# How a nanobody reads the surface of Fusobacterium Cas2

## The surface and the starting template

Which part of the target does the binder cover? The target is Cas2, a CRISPR-associated endonuclease from Fusobacterium, and the nanobody sits mostly on its helices. That surface is mixed: greasy isoleucines and phenylalanines lie among lysines, a glutamate and small polar residues.

Structures and outcomes alike are computed: the direction in which each change moves binding is a prediction that no experiment has confirmed.

Target sequence: MKYIISYDISNNIKRKEFSIFLISNNFIRIQKSIFLGEIKKEFLLEKTLIFNSFLNNKNDSLFICPLCCEDLYKSYFLGKTFDLDNFDSFKQFILF

Starting nanobody, the first template: QVQLVETGGGSVQAGDSLTLSCAASERIPNVLSIGWYRQVPGKEREPVAALVGDDDDPNYADSVEGRFTISRDNAKNTMYLRMSSLKPEDTAVYYCAAAVDRPGLDYEYYWGQGTQVTVSS

A model of the two together, with the target as the first chain:
């Protein structure tokens, strides 16, 4: 299942570590703090503790949103693009 | 199993310099980051400096930016933290740590035993 992961992490070391962690797990950057990737739903729920380990409980947040293929196909960028080739690859699996 | 050993801690005066070393027992593959944390009694461990990613890209906590320098010597499996312009606020136990990538959206930290740094006014 495809997911958008958006984060607001105050500590610069933890913020950089989380971005590299996502990239090493085949997520692609679509904005500075927004990533797109594909994982199984049940697998994502198991990883809540891992994701929380990057966060300060008082100041940080992580938003994880499922994205259906139809909505991804209808999406587009304005302005700067980060990983357009891999983003277009994700869109190639959209039916209709 | 990888062992991390810190050396170089001690007592110094404000404004002095000190260099910490962290030796690894073997090369650590698949490293997401390697760096230094510190802990003041009664507070949580906080990140201080790290080399994040493949190119040894240094990152620093705001409180130490411009004063501390992280580096490594891959031939010796050793990482260094050069601390200059030390302040009493820098007094803590310093730990070296490595975050290692694991399959399936996972990672693991390896921790050293810690070394005390004390900075007097």
């Amino acid at each position: 299942m495809k997911y958008i992961i958006s984060y607001d992490i105050s500590n610069n070391i933890k913020r950089k570590e989380f971005s590299i962690f996502l990239i090493s797990n085949n997520f692609i950057r679509i904005q500075k703090s927004i990533f797109l990737g594909e994982i199984k739903k049940e697998f994502l729920l198991e990883k809540t503790l891992i994701f929380n380990s990057f966060l300060n409980n008082k100041n940080d947040s992580l938003f994880i949103c499922p994205l259906c293929c139809e909505d991804l196909y209808k999406s587009y960028f304005l302005g700067k693009t980060f990983d357009l080739d891999n983003f277009d690859s994700f869109k190639q699996f959209i039916l209709f | 199993q990888v062992q991390l050993v810190e050396t170089g801690g001690g007592s110094v005066q404000a404004g002095d310099s000190l260099t910490l070393s962290c030796a690894a027992s073997e090369r650590i593959p698949n490293v997401l980051s390697i760096g230094w944390y510190r802990q003041v009694p009664g507070k949580e461990r906080e990140p201080v400096a790290a080399l994040v990613g493949d190119d040894d890209d240094p990152n620093y906590a705001d409180s130490v930016e411009g004063r501390f320098t992280i580096s490594r010597d891959n031939a010796k499996n050793t990482m260094y933290l050069r601390m200059s312009s030390l302040k009493p606020e820098d007094t803590a136990v310093y730990y070296c740590a490595a975050a290692v990538d694991r399959p399936g959206l996972d990672y693991e930290y390896y921790w050293g035993q810690g070394t005390q740094v004390t900075v007097s006014s």

Numbering runs sequentially along each chain, so it may differ from antibody schemes. In the starting model, the binder's Leu105, in CDR3, covers the widest greasy area: target residues Phe21, Phe27, Ile39, Phe43 and Phe51, plus Asn25 and Lys47. Around it, binder Asp106 forms a salt bridge with target Lys47, and binder Tyr107 packs on Phe21, Ile50 and Phe54. CDR1 and CDR2 reach target residues Ile13, Lys16, Glu17, Ile20 and Phe21. Each mutant below is compared with the template of its moment, which is replaced only when a mutant ranks higher.

## Ser33 to Pro

Q: Ser33 lies in CDR1, where it hydrogen-bonds to target Glu17 and packs against it. What does proline do there?

A: Predicted affinity decreases sharply, and the template stays as it is. The model gives no reliable placement for this mutant, so its contacts can't be read. Proline has no hydroxyl to offer Glu17, which probably contributes to the loss.

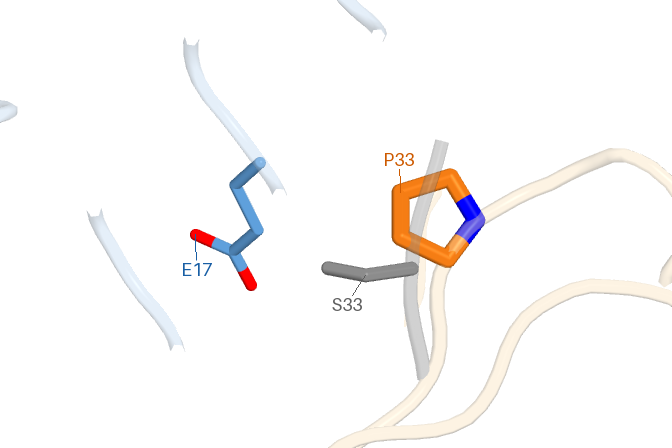
Ser33 to Pro beside target Glu17, with the old side chain gray, the new one orange and the target blue; the mutant is laid onto the earlier design's pose. Each close-up shows one of several predicted models, with close polar atoms joined by dashes; the text follows the consensus of the predictions, so the two can differ.

## Asp106 to Leu

Q: Asp106, in CDR3, holds a salt bridge with target Lys47. What if a greasy leucine of similar size takes its place?

A: The mutant ranks lower, and the starting template is kept. Its pose is too uncertain to show new contacts. The likely reason is charge: leucine cannot pair with a lysine.

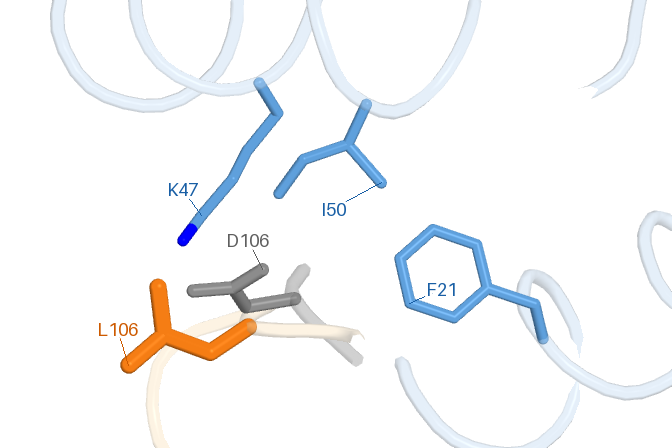
Asp106 to Leu, with target residues Phe21, Lys47 and Ile50.

## Ser33 to Thr

Q: Back at Ser33, still bonded to target Glu17, what does threonine do? It keeps the hydroxyl and adds one methyl group.

A: Predicted affinity decreases, so serine remains in the template. No dependable pose emerges. As the hydroxyl is still present, the added bulk is the likelier problem.

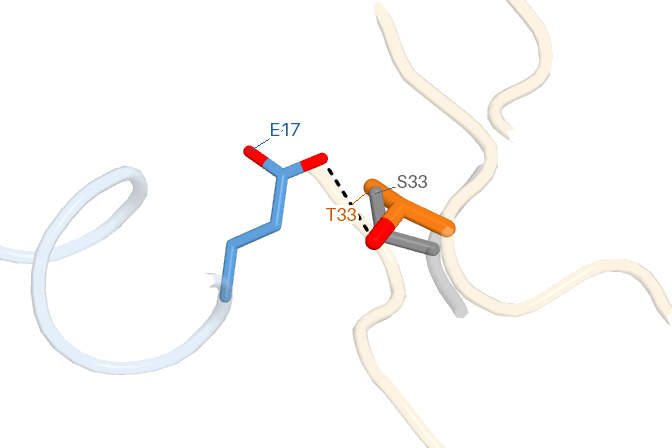
Ser33 to Thr beside target Glu17.

## Ala50 to Val

Q: Ala50, in CDR2, packs on target Ile13. Does a larger greasy side chain suit this spot?

A: This one ranks lower too, and the template does not change. The model cannot place the mutant with confidence. Valine is as greasy as the spot would seem to want, so the extra size is the probable fault.

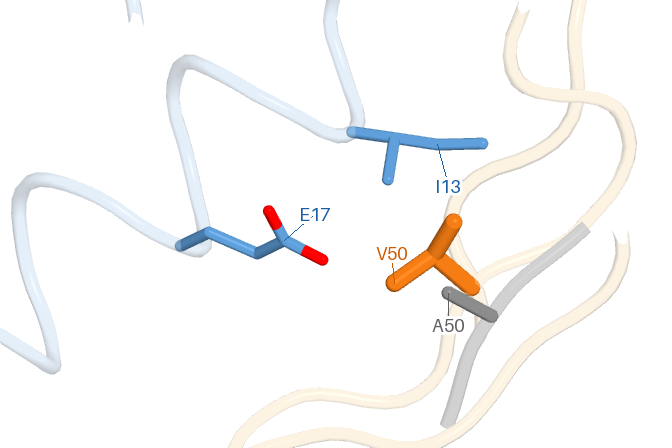
Ala50 to Val near target residues Ile13 and Glu17, laid onto the earlier design's pose.

## Ala99 to Ile

Q: Ala99, in CDR3, has no steady contact with the target. What happens when it grows into isoleucine?

A: The mutant ranks higher and becomes the new template. Ile99 now packs on target Glu17, while Tyr109 gives up its hydrogen bond to that same residue. A larger greasy side chain probably fills space that alanine left open, and the predicted gain outweighs the lost bond.

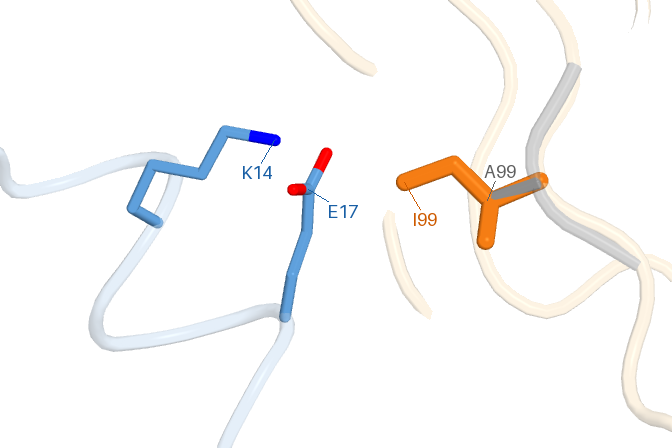
Ala99 to Ile, with target residues Lys14 and Glu17.

## Asp106 to Ile

Q: In the new template, Asp106 makes only slight contact with target residues Phe21, Lys47 and Ile50, and its salt bridge is not registered. Is isoleucine now tolerated?

A: Predicted affinity decreases, and Asp106 stays. Ile106 grazes the same three residues, while Val52 in CDR2 loses its packing on target Ile20. The contacts hardly separate the two side chains, but losing a negative charge near Lys47 would fit the result, as it does for leucine.

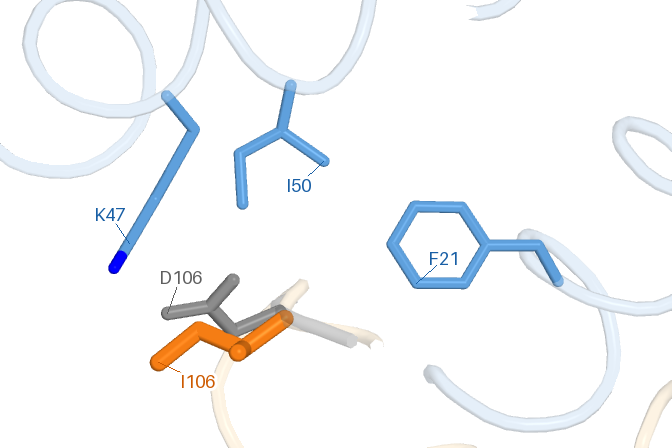
Asp106 to Ile, with target residues Phe21, Lys47 and Ile50.

## Ile99 to Arg

Q: Ile99 packs on target Glu17, an acidic residue. Would a positively charged arginine do better?

A: It ranks far lower, and Ile99 is retained. There is no trustworthy pose, so whether arginine ever meets Glu17 is unknown. An opposite charge nearby is evidently not enough in the prediction; a long, charged side chain may simply fit poorly where a compact greasy one sits well.

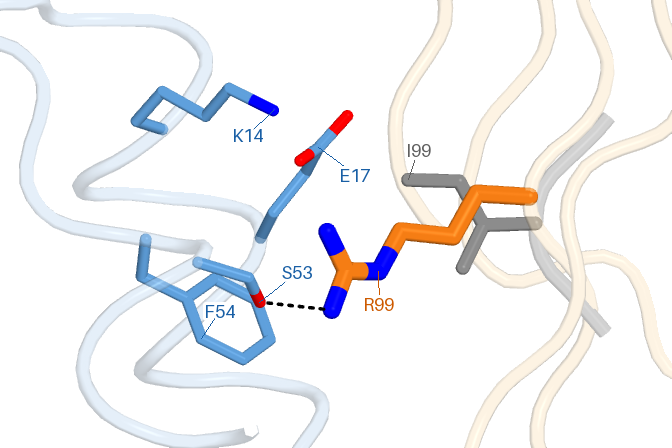
Ile99 to Arg, with target residues Lys14, Glu17, Ser53 and Phe54.

## Leu105 to Pro

Q: Leu105 packs on target residues Phe21, Asn25, Phe27, Ile39, Lys47 and Phe51, and its backbone hydrogen-bonds to Asn25. Can proline stand in?

A: Predicted affinity falls steeply, and the template keeps its leucine. The mutant's position cannot be modelled reliably. Proline is smaller and more rigid, so it probably covers this greasy area less well.

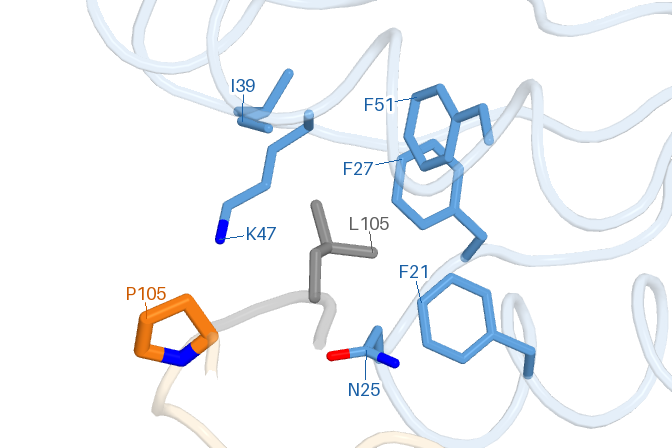
Leu105 to Pro among target residues Phe21, Asn25, Phe27, Ile39, Lys47 and Phe51, laid onto the earlier design's pose.

## Pro103 to Gly

Q: Pro103 sits in CDR3 without a steady target contact. What follows when it becomes glycine, which has no side chain at all?

A: Predicted affinity increases, and this mutant takes over as the template. Gly103 itself only brushes target Asn25. More changes around it: Asn59 now packs on target residues Ile13 and Lys16, and the backbone of Gly104 hydrogen-bonds to Asn25. Glycine is more flexible than proline, which may let the loop settle more closely.

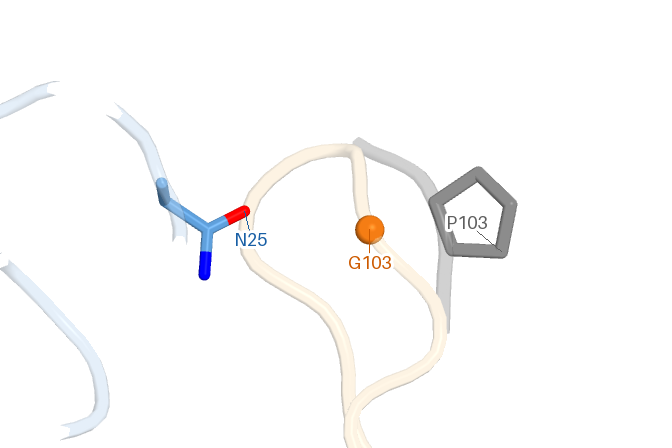
Pro103 to Gly near target Asn25.

## Asp101 to Leu

Q: Asp101, in CDR3, hydrogen-bonds to target Ser24. What if that polar link is traded for a greasy leucine?

A: The mutant ranks higher, and Leu101 enters the template. It packs on target residues Phe21 and Ser24, and Leu32 in CDR1 gains packing on Glu17 and Phe54. There are costs: the backbone bond from Gly104 to Asn25 goes, as does Tyr107's packing on Phe21. Greasy contact with Phe21 is the likely benefit.

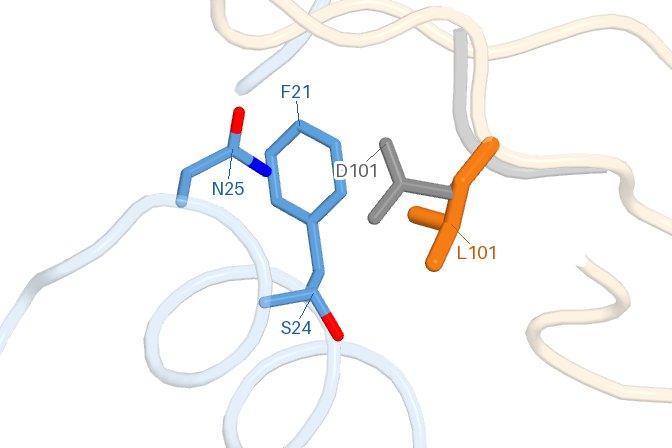
Asp101 to Leu, with target residues Phe21, Ser24 and Asn25.

## Ser33 to Asp

Q: With the template improved, Ser33 still bonds to and packs on target Glu17. How does an aspartate fare there?

A: It ranks far lower, and the template stands. No clear pose is available. Two negative charges close together should repel, which probably explains much of the drop.

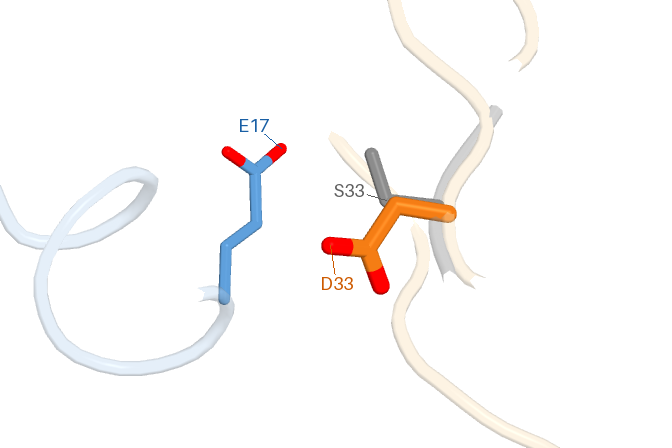
Ser33 to Asp beside target Glu17, laid onto the earlier design's pose.

## Ile34 to Leu

Q: Ile34, next door in CDR1, has no steady contact with the target. Does swapping it for leucine, an isomer of the same size, matter?

A: Predicted affinity is essentially unchanged, so the template is not replaced. Leu34 doesn't reach the target either, though Leu105 loses its packing on target Ile39. Such a near-equal swap, away from the target, would be expected to do little.

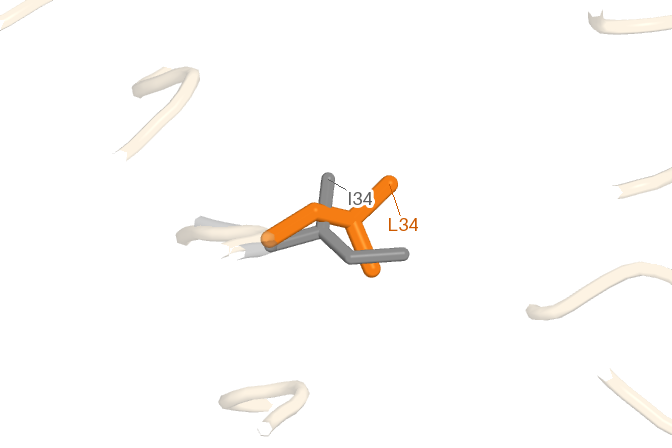
Ile34 to Leu, where no target residue is close enough to be drawn.

## Ser33 to Arg

Q: If a negative charge fails beside target Glu17, does a positive one succeed in place of Ser33, with its hydrogen bond and packing?

A: No: predicted affinity drops by a large margin, and Ser33 stays in the template. The model settles on no convincing pose. Since arginine's charge should attract Glu17, its much greater size is the more plausible trouble.

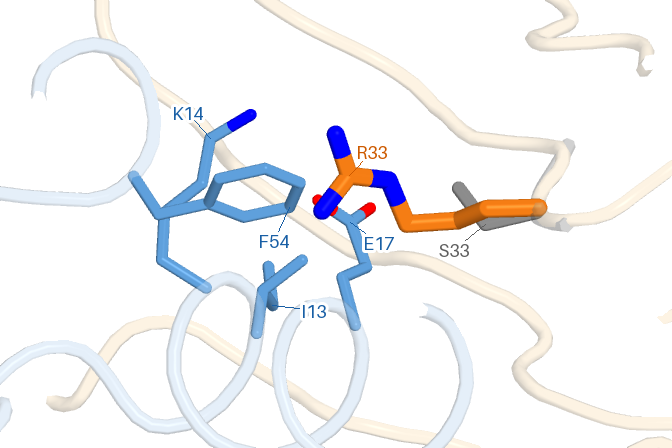
Ser33 to Arg, with target residues Ile13, Lys14, Glu17 and Phe54, laid onto the earlier design's pose.

## Tyr109 to Phe

Q: Tyr109, in CDR3, hydrogen-bonds to target Lys14. What is lost when phenylalanine removes the hydroxyl but keeps the ring?

A: Very little, by prediction: the mutant ranks about level, and the template is unchanged. Phe109 merely skims Lys14. The hydrogen bond seems to add little to the predicted binding.

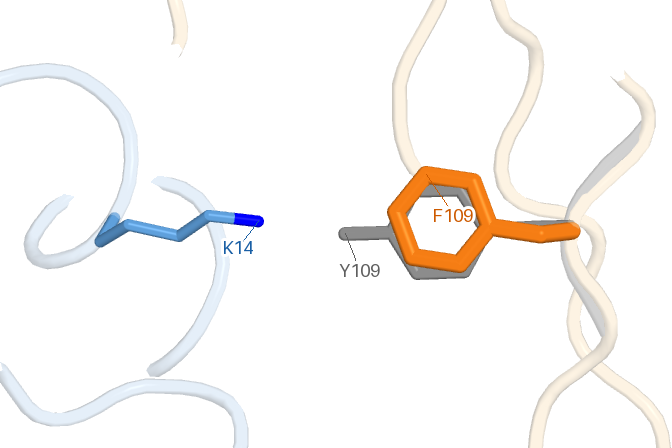
Tyr109 to Phe near target Lys14.

## Tyr109 to Ser

Q: What if the ring goes too, and Tyr109, with its bond to target Lys14, shrinks to serine?

A: The ranking again barely moves, and Tyr109 stays in the template. Ser109 has no steady contact with the target. Tyr37 now packs on Lys14, while Val52 loses Ile20, Asp57 loses Lys16 and Asn59 loses Ile13. Tyr37's new contact may partly compensate, but the contacts don't fully explain so even a result.

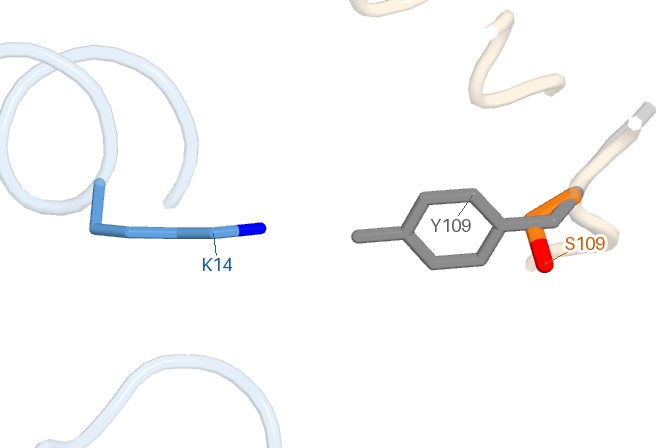
Tyr109 to Ser near target Lys14.

## Ser33 to Thr, on the newer template

Q: Threonine has been tried at Ser33 on the starting template. Does it behave differently now, with the same target Glu17 opposite?

A: It ranks far lower this time, and serine is kept. Here the pose can be read: Thr33 preserves both the hydrogen bond and the packing on Glu17, yet the binder shifts. Leu32 loses Glu17 and Phe54, and Asp57 loses Lys16. The extra methyl group probably crowds the spot, at the expense of its neighbors.

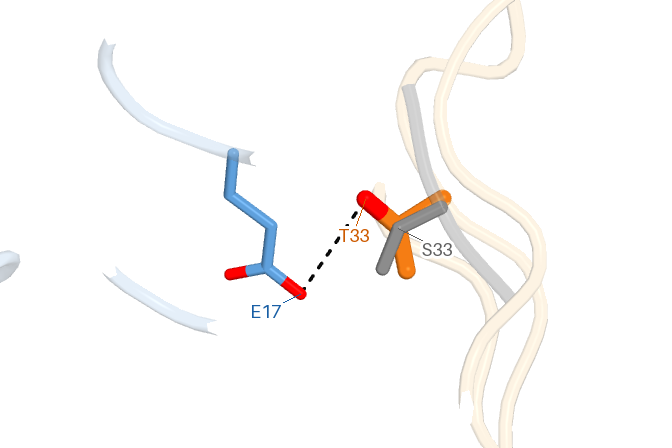
Ser33 to Thr on the newer template, beside target Glu17.

## Ser33 to His

Q: Could histidine, polar and aromatic, replace Ser33 and its hydrogen bond to target Glu17?

A: Predicted affinity decreases greatly, and the template holds. The mutant has no well-defined pose. Histidine can form hydrogen bonds, so its bulk is again the simplest suspect.

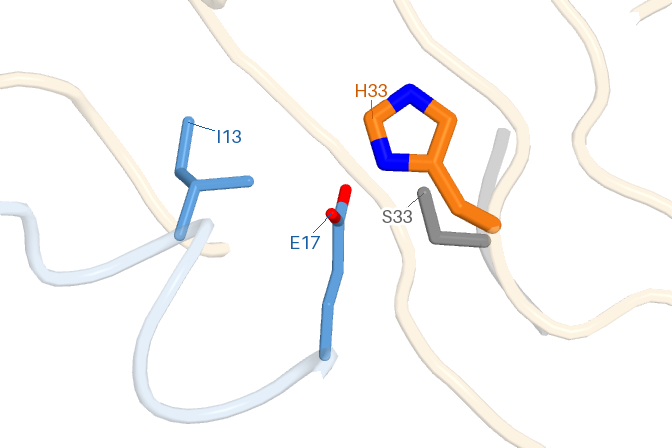
Ser33 to His, with target residues Ile13 and Glu17.

## Tyr107 to Ile

Q: Tyr107, in CDR3, packs on target residues Ile50 and Phe54 and hydrogen-bonds to Ser53. Can a purely greasy isoleucine do its job?

A: About equally well, by prediction, so the template remains. Ile107 packs on Phe21, Ile50 and Phe54 but gives up the bond to Ser53. Elsewhere Tyr37 gains packing on Lys14, while Asp57 loses Lys16 and Asn59 loses both Ile13 and Lys16. Greasy contact with Phe21 may offset the lost bond.

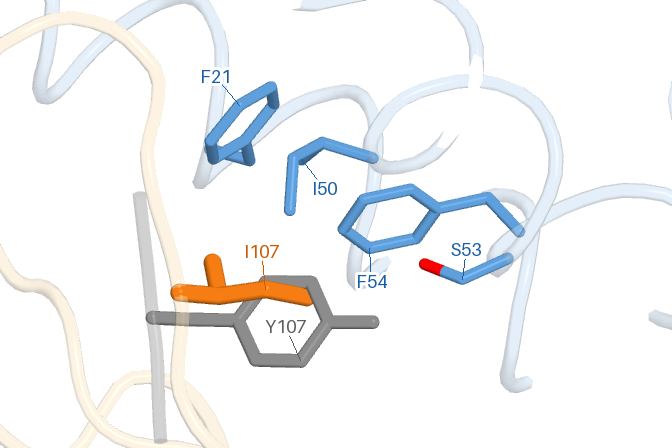
Tyr107 to Ile, with target residues Phe21, Ile50, Ser53 and Phe54.

## The final design

Which design ranks highest overall? It is the template carrying Ala99 to Ile, Pro103 to Gly and Asp101 to Leu, and it ranks far higher than the starting nanobody. Its interface is modelled with confidence, though its real binding is unknown.

Final sequence: QVQLVETGGGSVQAGDSLTLSCAASERIPNVLSIGWYRQVPGKEREPVAALVGDDDDPNYADSVEGRFTISRDNAKNTMYLRMSSLKPEDTAVYYCAAIVLRGGLDYEYYWGQGTQVTVSS

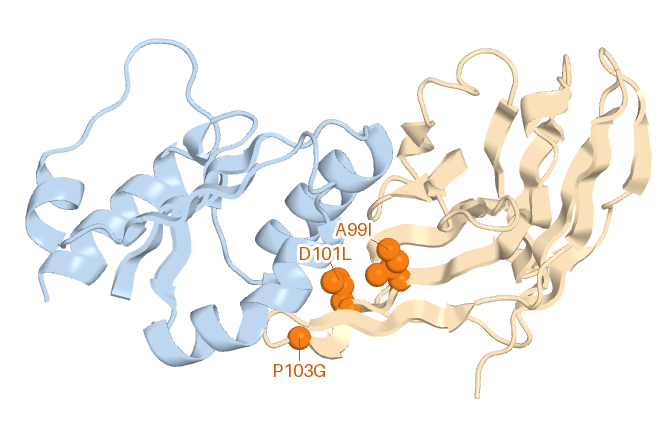
The whole final complex, with the target pale blue, the binder pale orange and the side chains that differ from the start shown as orange spheres.

## What this target wants from a binder

Which positions carry the interface? The predictions favor a greasy CDR3 centre. Leu105 covers target residues Phe21, Phe27, Ile39, Phe43 and Phe51, and proline there is strongly disfavored. Leu101 beside Phe21 and Ser24 ranks above aspartate, even at the cost of a hydrogen bond.

Where does polarity matter? At position 33, facing target Glu17, the predictions favor a small serine; proline, threonine, aspartate, arginine and histidine all rank lower. At position 106, near target Lys47, they favor aspartate over leucine and isoleucine, and the final model shows the salt bridge.

Where does size matter? Alanine is favored over valine at position 50, near target Ile13. At position 99, isoleucine is favored over both alanine and arginine, although its packing on Glu17 is not among the final model's steady contacts, so the reason stays open. Glycine is favored over proline at 103, perhaps for its flexibility.

Where is there freedom? Position 109 accepts tyrosine, phenylalanine or serine about equally, position 107 accepts tyrosine or isoleucine, and position 34 accepts isoleucine or leucine. These were single changes, so combining them is untested.

What should be avoided? The predictions advise against bulk or charge at position 33, greasy replacements for Asp106, and proline at 105. They also warn that keeping a contact is no guarantee: Thr33 holds on to Glu17 and still ranks far lower.